Target: nucleoid-associated protein from a Gracilibacteria bacterium (possibly a single domain): MDLSQAGKLMKLQQDAMKIKKELENTIIEAEVGGLVISVNGEMKVEKVEFETLDLIPGLSQSQKEALEKAILESVNKGVKKSQELASEKMQGVMGQMGLNIPGMS

Starting antibody Fv, numbered sequentially along the heavy (H:) and light (L:) chains: VH: QVQLVQSGGEVKKPGASVKVSCKASGYTKVPVIFSWVRQAPGQGLEWMGWIDRVIGATKYAQKVQGRVSMTIDTHTSTANMELRSLRSDDTAVYYCAKLIYVVEENGYHYMIRVWGQGTTVTVSS VL: DVVMTQSPLSLPVTLGQPASISCRSSQSLVDSDGTNLLSWFQQRPGQSPRRLIYKASNRVSGVPDRFSGSGSGTDFTLKISRVEAEDVGVYYCMQYLQQSLTFGGGTKVEIK

The predicted pose of the binder on its target:
């Protein structure tokens, strides 16, 4: 890789990092059946809220909050593991072709 | 404890323009789906339109179509509504409101979840 | 646009007595999943609106249980089982079946 190609790759990586940070900083809310999920532009759940106790009858406020936290953490951990698996598979294909593009998702 | 904090009240002459801003605070992240609703003195709530930067679309109420522009500045976490060619019947309290998707099996709808405190705009000669 | 009609326009109520507010839409608010997309908001004097009821009958967390919503299709009702002084204000229904959101004309609740 010559210096001109290395400079272009560095520029692309800087632009990608700016876009990634902007997406991480954006929040979108969606509601289904009284459950509201707030998600950023990088597919990370930032908040889980039950807007009505009718979905979770008999739970205390502290039990509600614990359930919201458990849902948030479970989804994010599953999504992160899924992304790691996809990255491993893609890295294997790129390695066979002699290409490695770190940080691309 | 999300809050929408709006810019201060304004007095304008007919034919002028007004820009009302709405800053989301209490969030570390930037909401990107907003609606504007106005309320003339002693009157009910009147929807003006919404902006949705997720899908890159706006929709305006027929009564203000052609005179209104809505934008969101993601760097400042600020929604803006500009109303041009003001008339005396544009005198109202202007509310920003954060929208949420209500997701159904075959689509989605918009719902108002949080309101700003309101901005009084008075149009008088 | 969907036209929303509220009645009564003014509702004087004695403290501790029930109040009932009607909202009628010009077309059905039932979506393809059978859900009624109608919300109720309360606006206390000098304040911005706050959401009370979504999907016609679901009370938002933190809203007192004396508030209830009912109805389907084109006819909806908000009830306050025992009016308290803090319930003074204007109540609005809003449809959100269409992307052009529309409000009822409002019902002013006051203590007589």
């Amino acid at each position: 890789m010559d210096l001109s190609q290395a400079g272009k790759l560095m520029k692309l990586q800087q632009d990608a990092m700016k876009i990634k940070k902007e997406l991480e900083n954006t929040i979108i809310e969606a509601e289904v059946g009284g459950l509201v999920i707030s998600v950023n532009g990088e597919m990370k759940v930032e908040k889980v809220e039950f807007e009505t106790l009718d979905l979770i009858p008999g739970l205390s406020q502290s039990q509600k909050e614990a359930l919201e936290k458990a849902i948030l953490e479970s989804v994010n951990k599953g999504v992160k593991k899924s992304q790691e698996l996809a990255s491993e598979k893609m890295q294997g294909v790129m390695g066979q072709m002699g290409l490695n593009i770190p940080g691309m998702s | 404890q999300v809050q929408l904090v709006q810019s201060g009240g304004e007095v304008k002459k007919p034919g002028a323009s007004v820009k009302v801003s709405c800053k989301a605070s209490g969030y570390t992240k930037v909401p990107v789906i907003f609606s504007w609703v106005r309320q003339a003195p002693g009157q009910g709530l009147e929807w003006m339109g919404w902006i949705d930067r997720v899908i890159g679309a706006t929709k305006y109420a027929q009564k203000v179509q052609g005179r209104v522009s809505m934008t969101i500045d993601t760097h400042t976490s600020t929604a803006n509504m500009e109303l041009r060619s003001l008339r005396s019947d544009d005198t109202a309290v202007y509310y920003c409101a954060k929208l949420i998707y209500v997701v159904e099996e075959n689509g989605y709808h918009y719902m108002i979840r949080v309101w700003g405190q309101g901005t009084t705009v008075t149009v008088s000669s | 646009d969907v036209v929303m009609t509220q009645s009564p326009l003014s509702l004087p109520v004695t403290l501790g007595q029930p109040a009932s507010i009607s909202c009628r839409s010009s077309q059905s608010l039932v979506d393809s999943d059978g859900t009624n997309l109608l919300s109720w908001f309360q606006q206390r004097p000098g304040q911005s609106p706050r959401r009370l009821i979504y999907k016609a009958s679901n009370r938002v967390s933190g809203v007192p249980d004396r508030f209830s919503g009912s109805g389907s299709g084109t006819d909806f009702t908000l009830k306050i089982s025992r009016v308290e002084a803090e319930d003074v204000g204007v109540y609005y229904c809003m449809q959100y079946l269409q992307q052009s959101l529309t409000f009822g004309g409002g019902t002013k609740v006051e203590i007589k």

All structures and outcomes below were predicted by computation, and none was measured experimentally.

## Round 1: H:R113H

In CDR-H3, H:Arg113 formed salt bridges with target Glu29, Glu49 and Glu51 and lay against Val36. Replacing it with histidine left predicted binding essentially unchanged, and the starting design remained the baseline. H:His113 made only a hydrogen bond to Glu51, while several CDR-H1 and CDR-H2 contacts shifted. The salt bridges may have contributed little net stability, since pairing charges also costs them water.

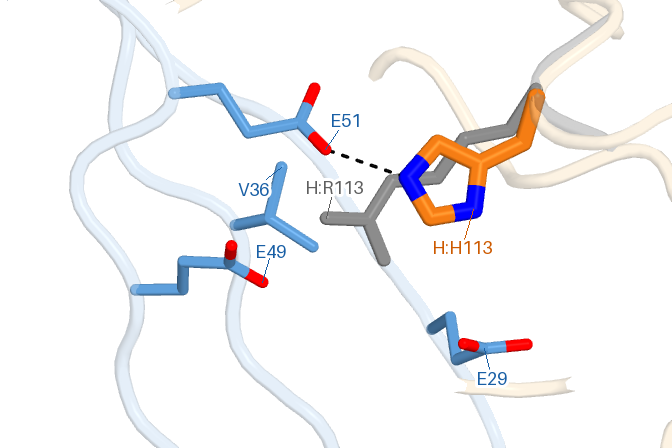
H:R113H beside target Glu29, Val36, Glu49 and Glu51, with the old side chain gray, the new one orange and target residues blue. Each close-up shows one of several predicted models, with close polar atoms joined by dashes; only those that persist from model to model count as bonds in the text.

## Round 2: H:P31F

H:Pro31, in CDR-H1, rested on Ile27 of a target strand. With phenylalanine here, predicted binding was stronger, and the variant became the baseline. H:Phe31 retained the Ile27 contact, and L:Tyr54 gained one with target Glu51. An aromatic ring may cover the nonpolar isoleucine better, although relief from proline's backbone constraint could also have helped.

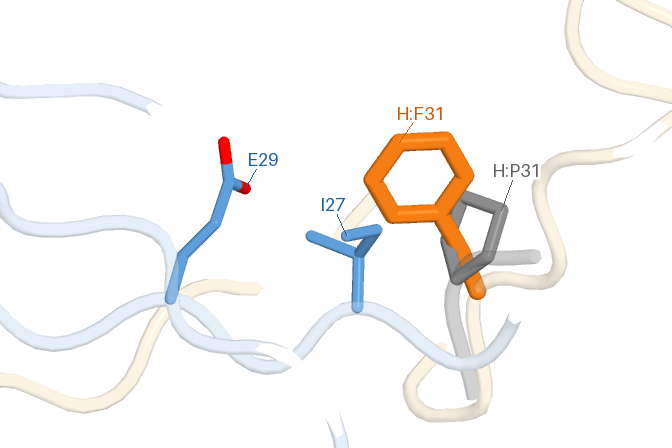
H:P31F with target Ile27 and Glu29.

## Round 3: L:N58D

The CDR-L2 residue L:Asn58 only grazed target Asp54. The aspartate variant scored level with the baseline and was not retained. L:Asp58 placed a negative charge near that of Asp54, but water probably softened the repulsion at this peripheral position.

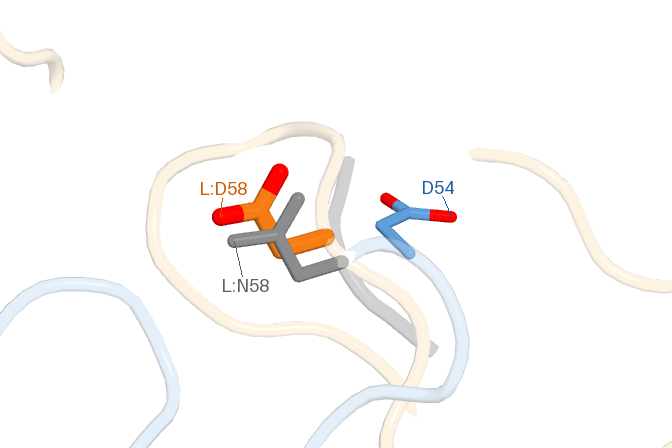
L:N58D with target Asp54.

## Round 4: L:Y54F + L:S61A

Framework residue L:Tyr54 lay against target Gly34, Glu51 and Thr52, while L:Ser61 in CDR-L2 shared a backbone hydrogen bond with Glu51. The pair of substitutions scored above the baseline, and both were carried forward. L:Phe54 preserved the ring's contacts, and L:Ala61 kept the hydrogen bond while also touching target Leu53. Removing the hydroxyls may have favored nonpolar packing against this target loop, but neither substitution could be credited alone.

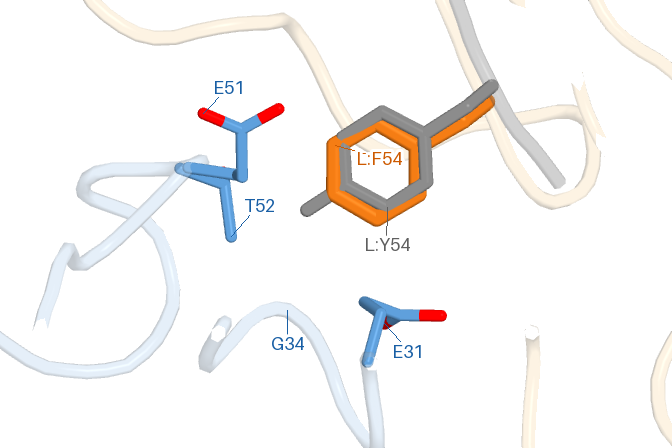
L:Y54F with target Glu31, Gly34, Glu51 and Thr52.

## Round 5: H:I100Q + L:N58D

H:Ile100, in CDR-H3, packed across target Glu29, Ala30, Glu31 and Val36, and in the current baseline L:Asn58 was hydrogen-bonded to target Asp54. Together, the substitutions were predicted to diminish binding and were discarded. H:Gln100 touched only Glu29, and L:Asp58 again brought like charges together. Because L:N58D had been neutral earlier, lost hydrophobic packing at H:100 was the likelier cause, although that comparison used a different baseline.

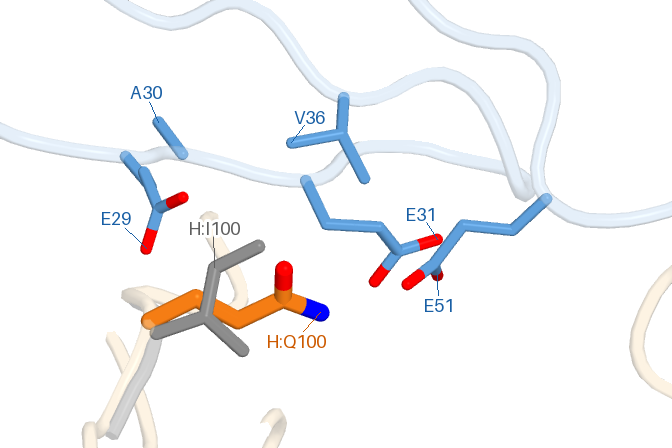
H:I100Q with target Glu29, Ala30, Glu31, Val36 and Glu51.

## Round 6: H:V30P

The backbone of H:Val30 in CDR-H1 was hydrogen-bonded to the backbones of target Asn25 and Ile27. Predicted binding was much weaker with proline, so valine stayed. H:Pro30 merely rested on Asn25, with both hydrogen bonds gone. Proline lacks an amide hydrogen and restricts backbone angles, which probably prevented the loop from pairing with the start of the target strand.

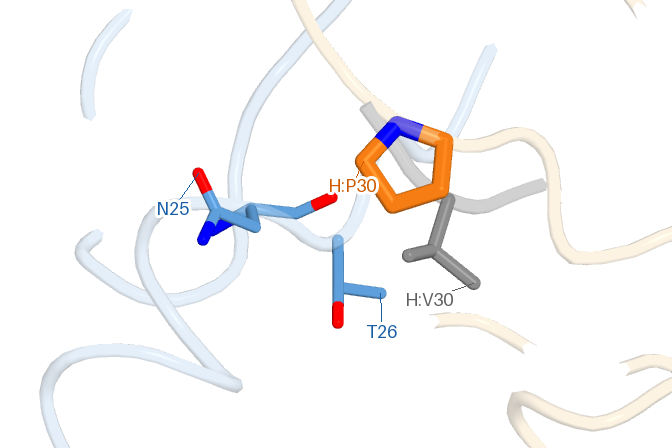
H:V30P with target Asn25 and Thr26.

## Round 7: H:V30P + H:Y101I

Proline again replaced H:Val30, the backbone partner of target Asn25 and Ile27. It was combined with isoleucine in place of H:Tyr101, a CDR-H3 residue that covered target Ile28 and Ala30 and made backbone hydrogen bonds with Glu29 and Glu31. This variant scored far below the baseline and was dropped.

H:Pro30 again lacked its hydrogen bonds. H:Ile101 kept its backbone pairing but lost the side-chain packing, and H:Lys29 gained a contact with target Glu46. Since proline alone had caused a large decline, the effect of isoleucine remained unresolved.

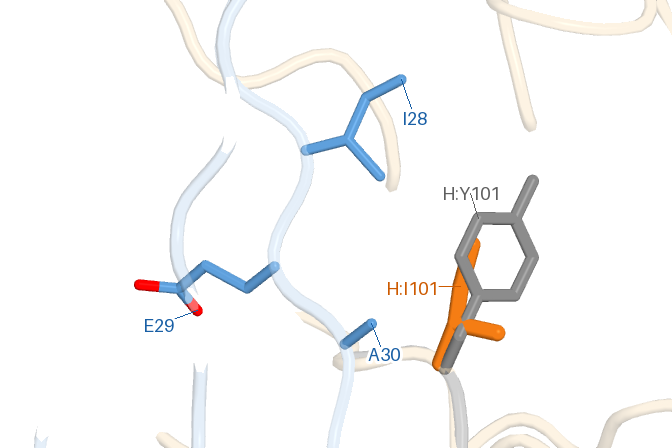
H:Y101I with target Ile28, Glu29 and Ala30.

## Round 8: H:R113E

This substitution reversed the charge of H:Arg113, which bridged target Glu29, Glu49 and Glu51 and touched Val36. Predicted binding was about the same, and arginine was kept. H:Glu113 sat near the like charges of Glu49 and Glu51. Elsewhere, H:Phe31 reached target Glu29 and H:Met111 reached Glu31, while H:Ile100 lost Ala30. The contacts did not readily explain this tolerance, but as in round 1, the salt bridges appeared dispensable.

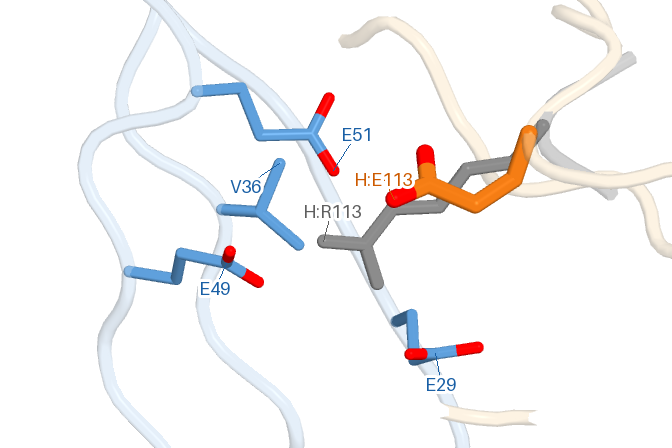
H:R113E with target Glu29, Val36, Glu49 and Glu51.

## Round 9: L:R59H

L:Arg59, in CDR-L2, used its backbone to hydrogen-bond with target Thr52. Histidine made no appreciable difference to predicted binding, and the baseline stood. L:His59 formed the same bond, which presumably depended little on the side chain.

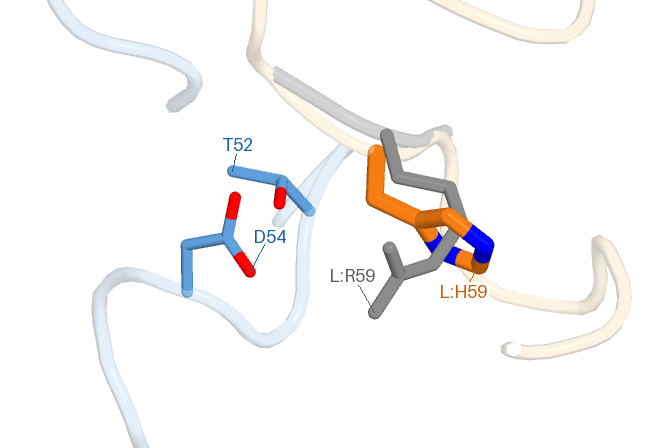
L:R59H with target Thr52 and Asp54.

## Round 10: H:F31Y + L:F54Y

Hydroxyls were added to H:Phe31, which lay on target Ile27, and to L:Phe54, which lay on target Gly34, Glu51 and Thr52. The result scored on a par with the baseline and was not adopted. Both tyrosines preserved those contacts, although H:Ile100 lost touch with target Glu31. Each site seemed to have room for a hydroxyl.

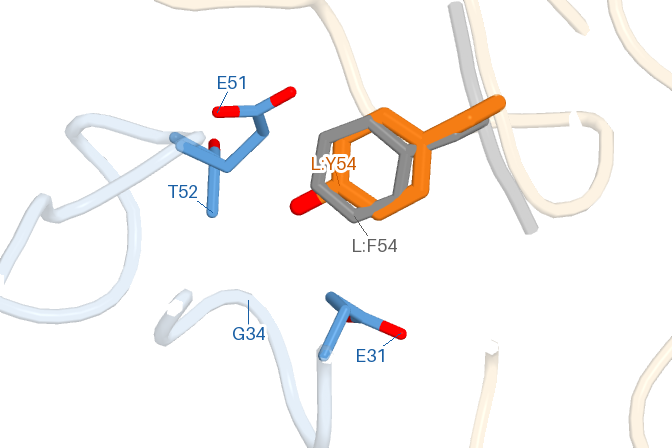
L:F54Y with target Glu31, Gly34, Glu51 and Thr52.

## Round 11: L:F54N

A small polar side chain replaced the L:Phe54 ring that covered target Gly34, Glu51 and Thr52. Predicted binding held steady, and phenylalanine remained in the baseline. L:Asn54 made no persistent contact with the target, suggesting that the ring contributed little despite its packing.

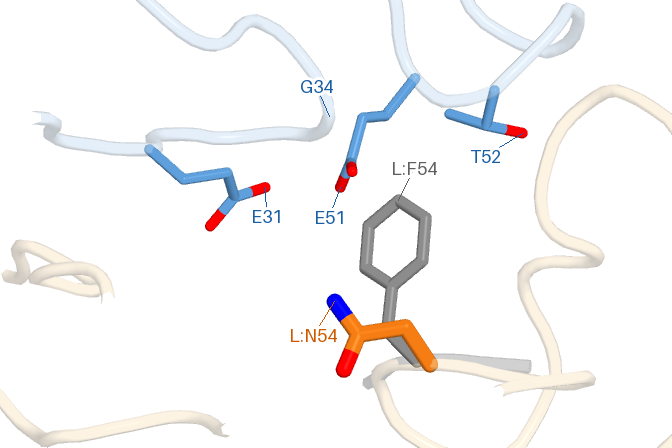
L:F54N with target Glu31, Gly34, Glu51 and Thr52.

## Round 12: H:Y101R

Arginine was introduced at H:Tyr101, whose ring covered target Ile28 and Ala30 and whose backbone paired with Glu29 and Glu31. The substitution was predicted to diminish binding and was rejected. H:Arg101 retained only the backbone bond to Glu31, and new contacts from H:Phe31 to target Glu29 and H:Arg113 to Glu51 did not compensate. Although the target surface was acidic, this spot was nonpolar and probably ill suited to a flexible, charged side chain.

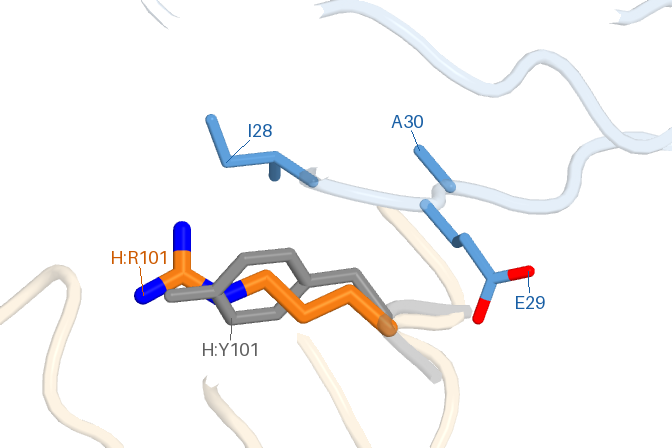
H:Y101R with target Ile28, Glu29 and Ala30.

## Round 13: H:Y101W

The H:Tyr101 ring on target Ile28 and Ala30 was next exchanged for a larger aromatic group. Tryptophan scored below the baseline, leaving tyrosine in place. H:Trp101 kept the backbone bonds to Glu29 and Glu31 and the Ala30 contact, but neither it nor H:Val54 in CDR-H2 packed against Ile28 any longer. The site therefore seemed to require a particular shape as well as aromatic character.

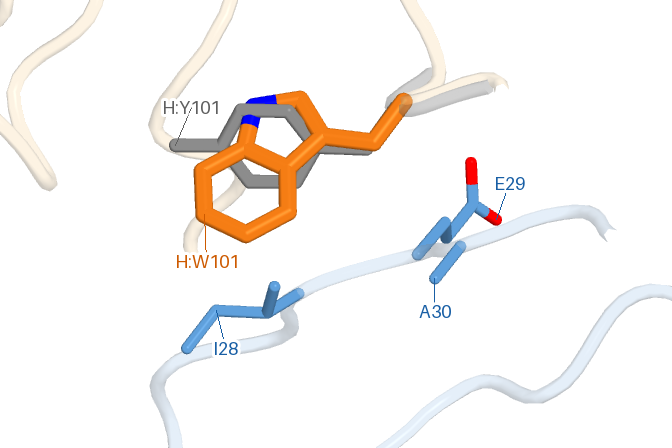
H:Y101W with target Ile28, Glu29 and Ala30.

## Round 14: L:F54A + L:A61K

Before these substitutions, L:Phe54 contacted target Gly34, Glu51 and Thr52, and L:Ala61 touched Leu53 while pairing with the Glu51 backbone. The double variant scored about the same as the baseline and was set aside. L:Ala54 only brushed Thr52. L:Lys61 kept the backbone bond and lay against Glu51 instead of Leu53, while L:Arg59 lost its bond to Thr52. This region appeared permissive, although opposing effects could have canceled.

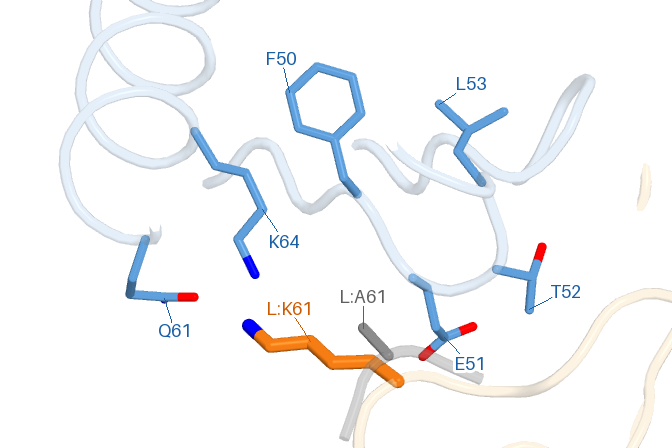
L:A61K with target Phe50, Glu51, Thr52, Leu53, Gln61 and Lys64.

## Round 15: L:F54M + L:R59D

L:Phe54, packed against target Gly34, Glu51 and Thr52, was changed along with L:Arg59, whose backbone bonded to Thr52. Predicted binding was neither clearly stronger nor weaker, and neither substitution was kept. L:Met54 touched only Glu51, while L:Asp59 maintained the backbone bond despite the nearby negative charge of target Asp54. Side-chain identity again seemed to matter little at these positions.

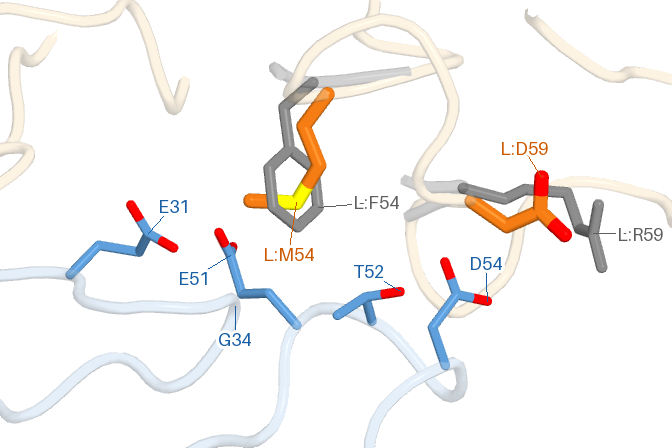
L:F54M + L:R59D with target Glu31, Gly34, Glu51, Thr52 and Asp54.

## Round 16: H:V102A

H:Val102, in CDR-H3, made only marginal contact with target Glu31. Shortening it to alanine was predicted to boost binding, and this variant became the baseline. H:Ala102 was similarly marginal, but H:Phe31 gained packing with target Glu29, as did H:Met111 and L:Lys55 with Glu31. H:Ile100 lost its contacts with Ala30 and Glu31. The smaller side chain may have let the loop settle differently, though the contacts offered no clear explanation.

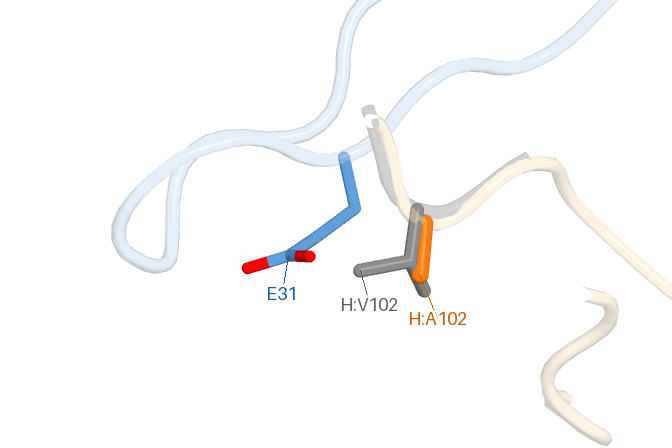
H:V102A with target Glu31.

## Final design and target preferences

The best design carried H:P31F + H:V102A + L:Y54F + L:S61A. Its predicted binding was much stronger than that of the starting design, with moderate confidence in the modelled interface.

Final sequence: VH: QVQLVQSGGEVKKPGASVKVSCKASGYTKVFVIFSWVRQAPGQGLEWMGWIDRVIGATKYAQKVQGRVSMTIDTHTSTANMELRSLRSDDTAVYYCAKLIYAVEENGYHYMIRVWGQGTTVTVSS VL: DVVMTQSPLSLPVTLGQPASISCRSSQSLVDSDGTNLLSWFQQRPGQSPRRLIFKASNRVAGVPDRFSGSGSGTDFTLKISRVEAEDVGVYYCMQYLQQSLTFGGGTKVEIK

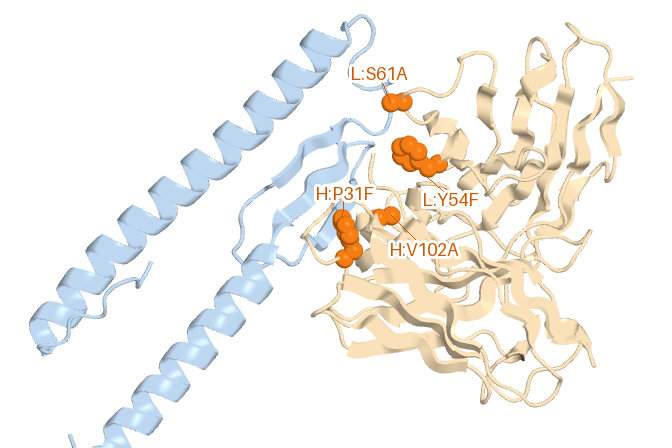
The final complex, with the target pale blue, the binder pale orange and side chains that differ from the start as orange spheres.

The predictions favored backbone pairing and well-fitted nonpolar packing along the target strand from Ile27 to Glu31. H:Val30 paired with Asn25 and Ile27, H:Tyr101 with Glu29 and Glu31, and H:Val103 with Glu31. The preferred side chains were phenylalanine or tyrosine at H:31 over Ile27, tyrosine at H:101 over Ile28 and Ala30, a small residue at H:102, and probably a hydrophobic one at H:100 near Val36.

Charge matching appeared less important than the acidic surface suggested. H:113, L:58 and L:59 tolerated acidic residues, and L:54 accepted widely differing side chains. The salt bridges from H:Lys98 to target Glu29, L:Arg51 to Glu51 and L:Lys55 to Glu31 were not probed, however. The predictions argued most strongly against proline at H:30, followed by arginine or tryptophan at H:101 and, less certainly, glutamine at H:100.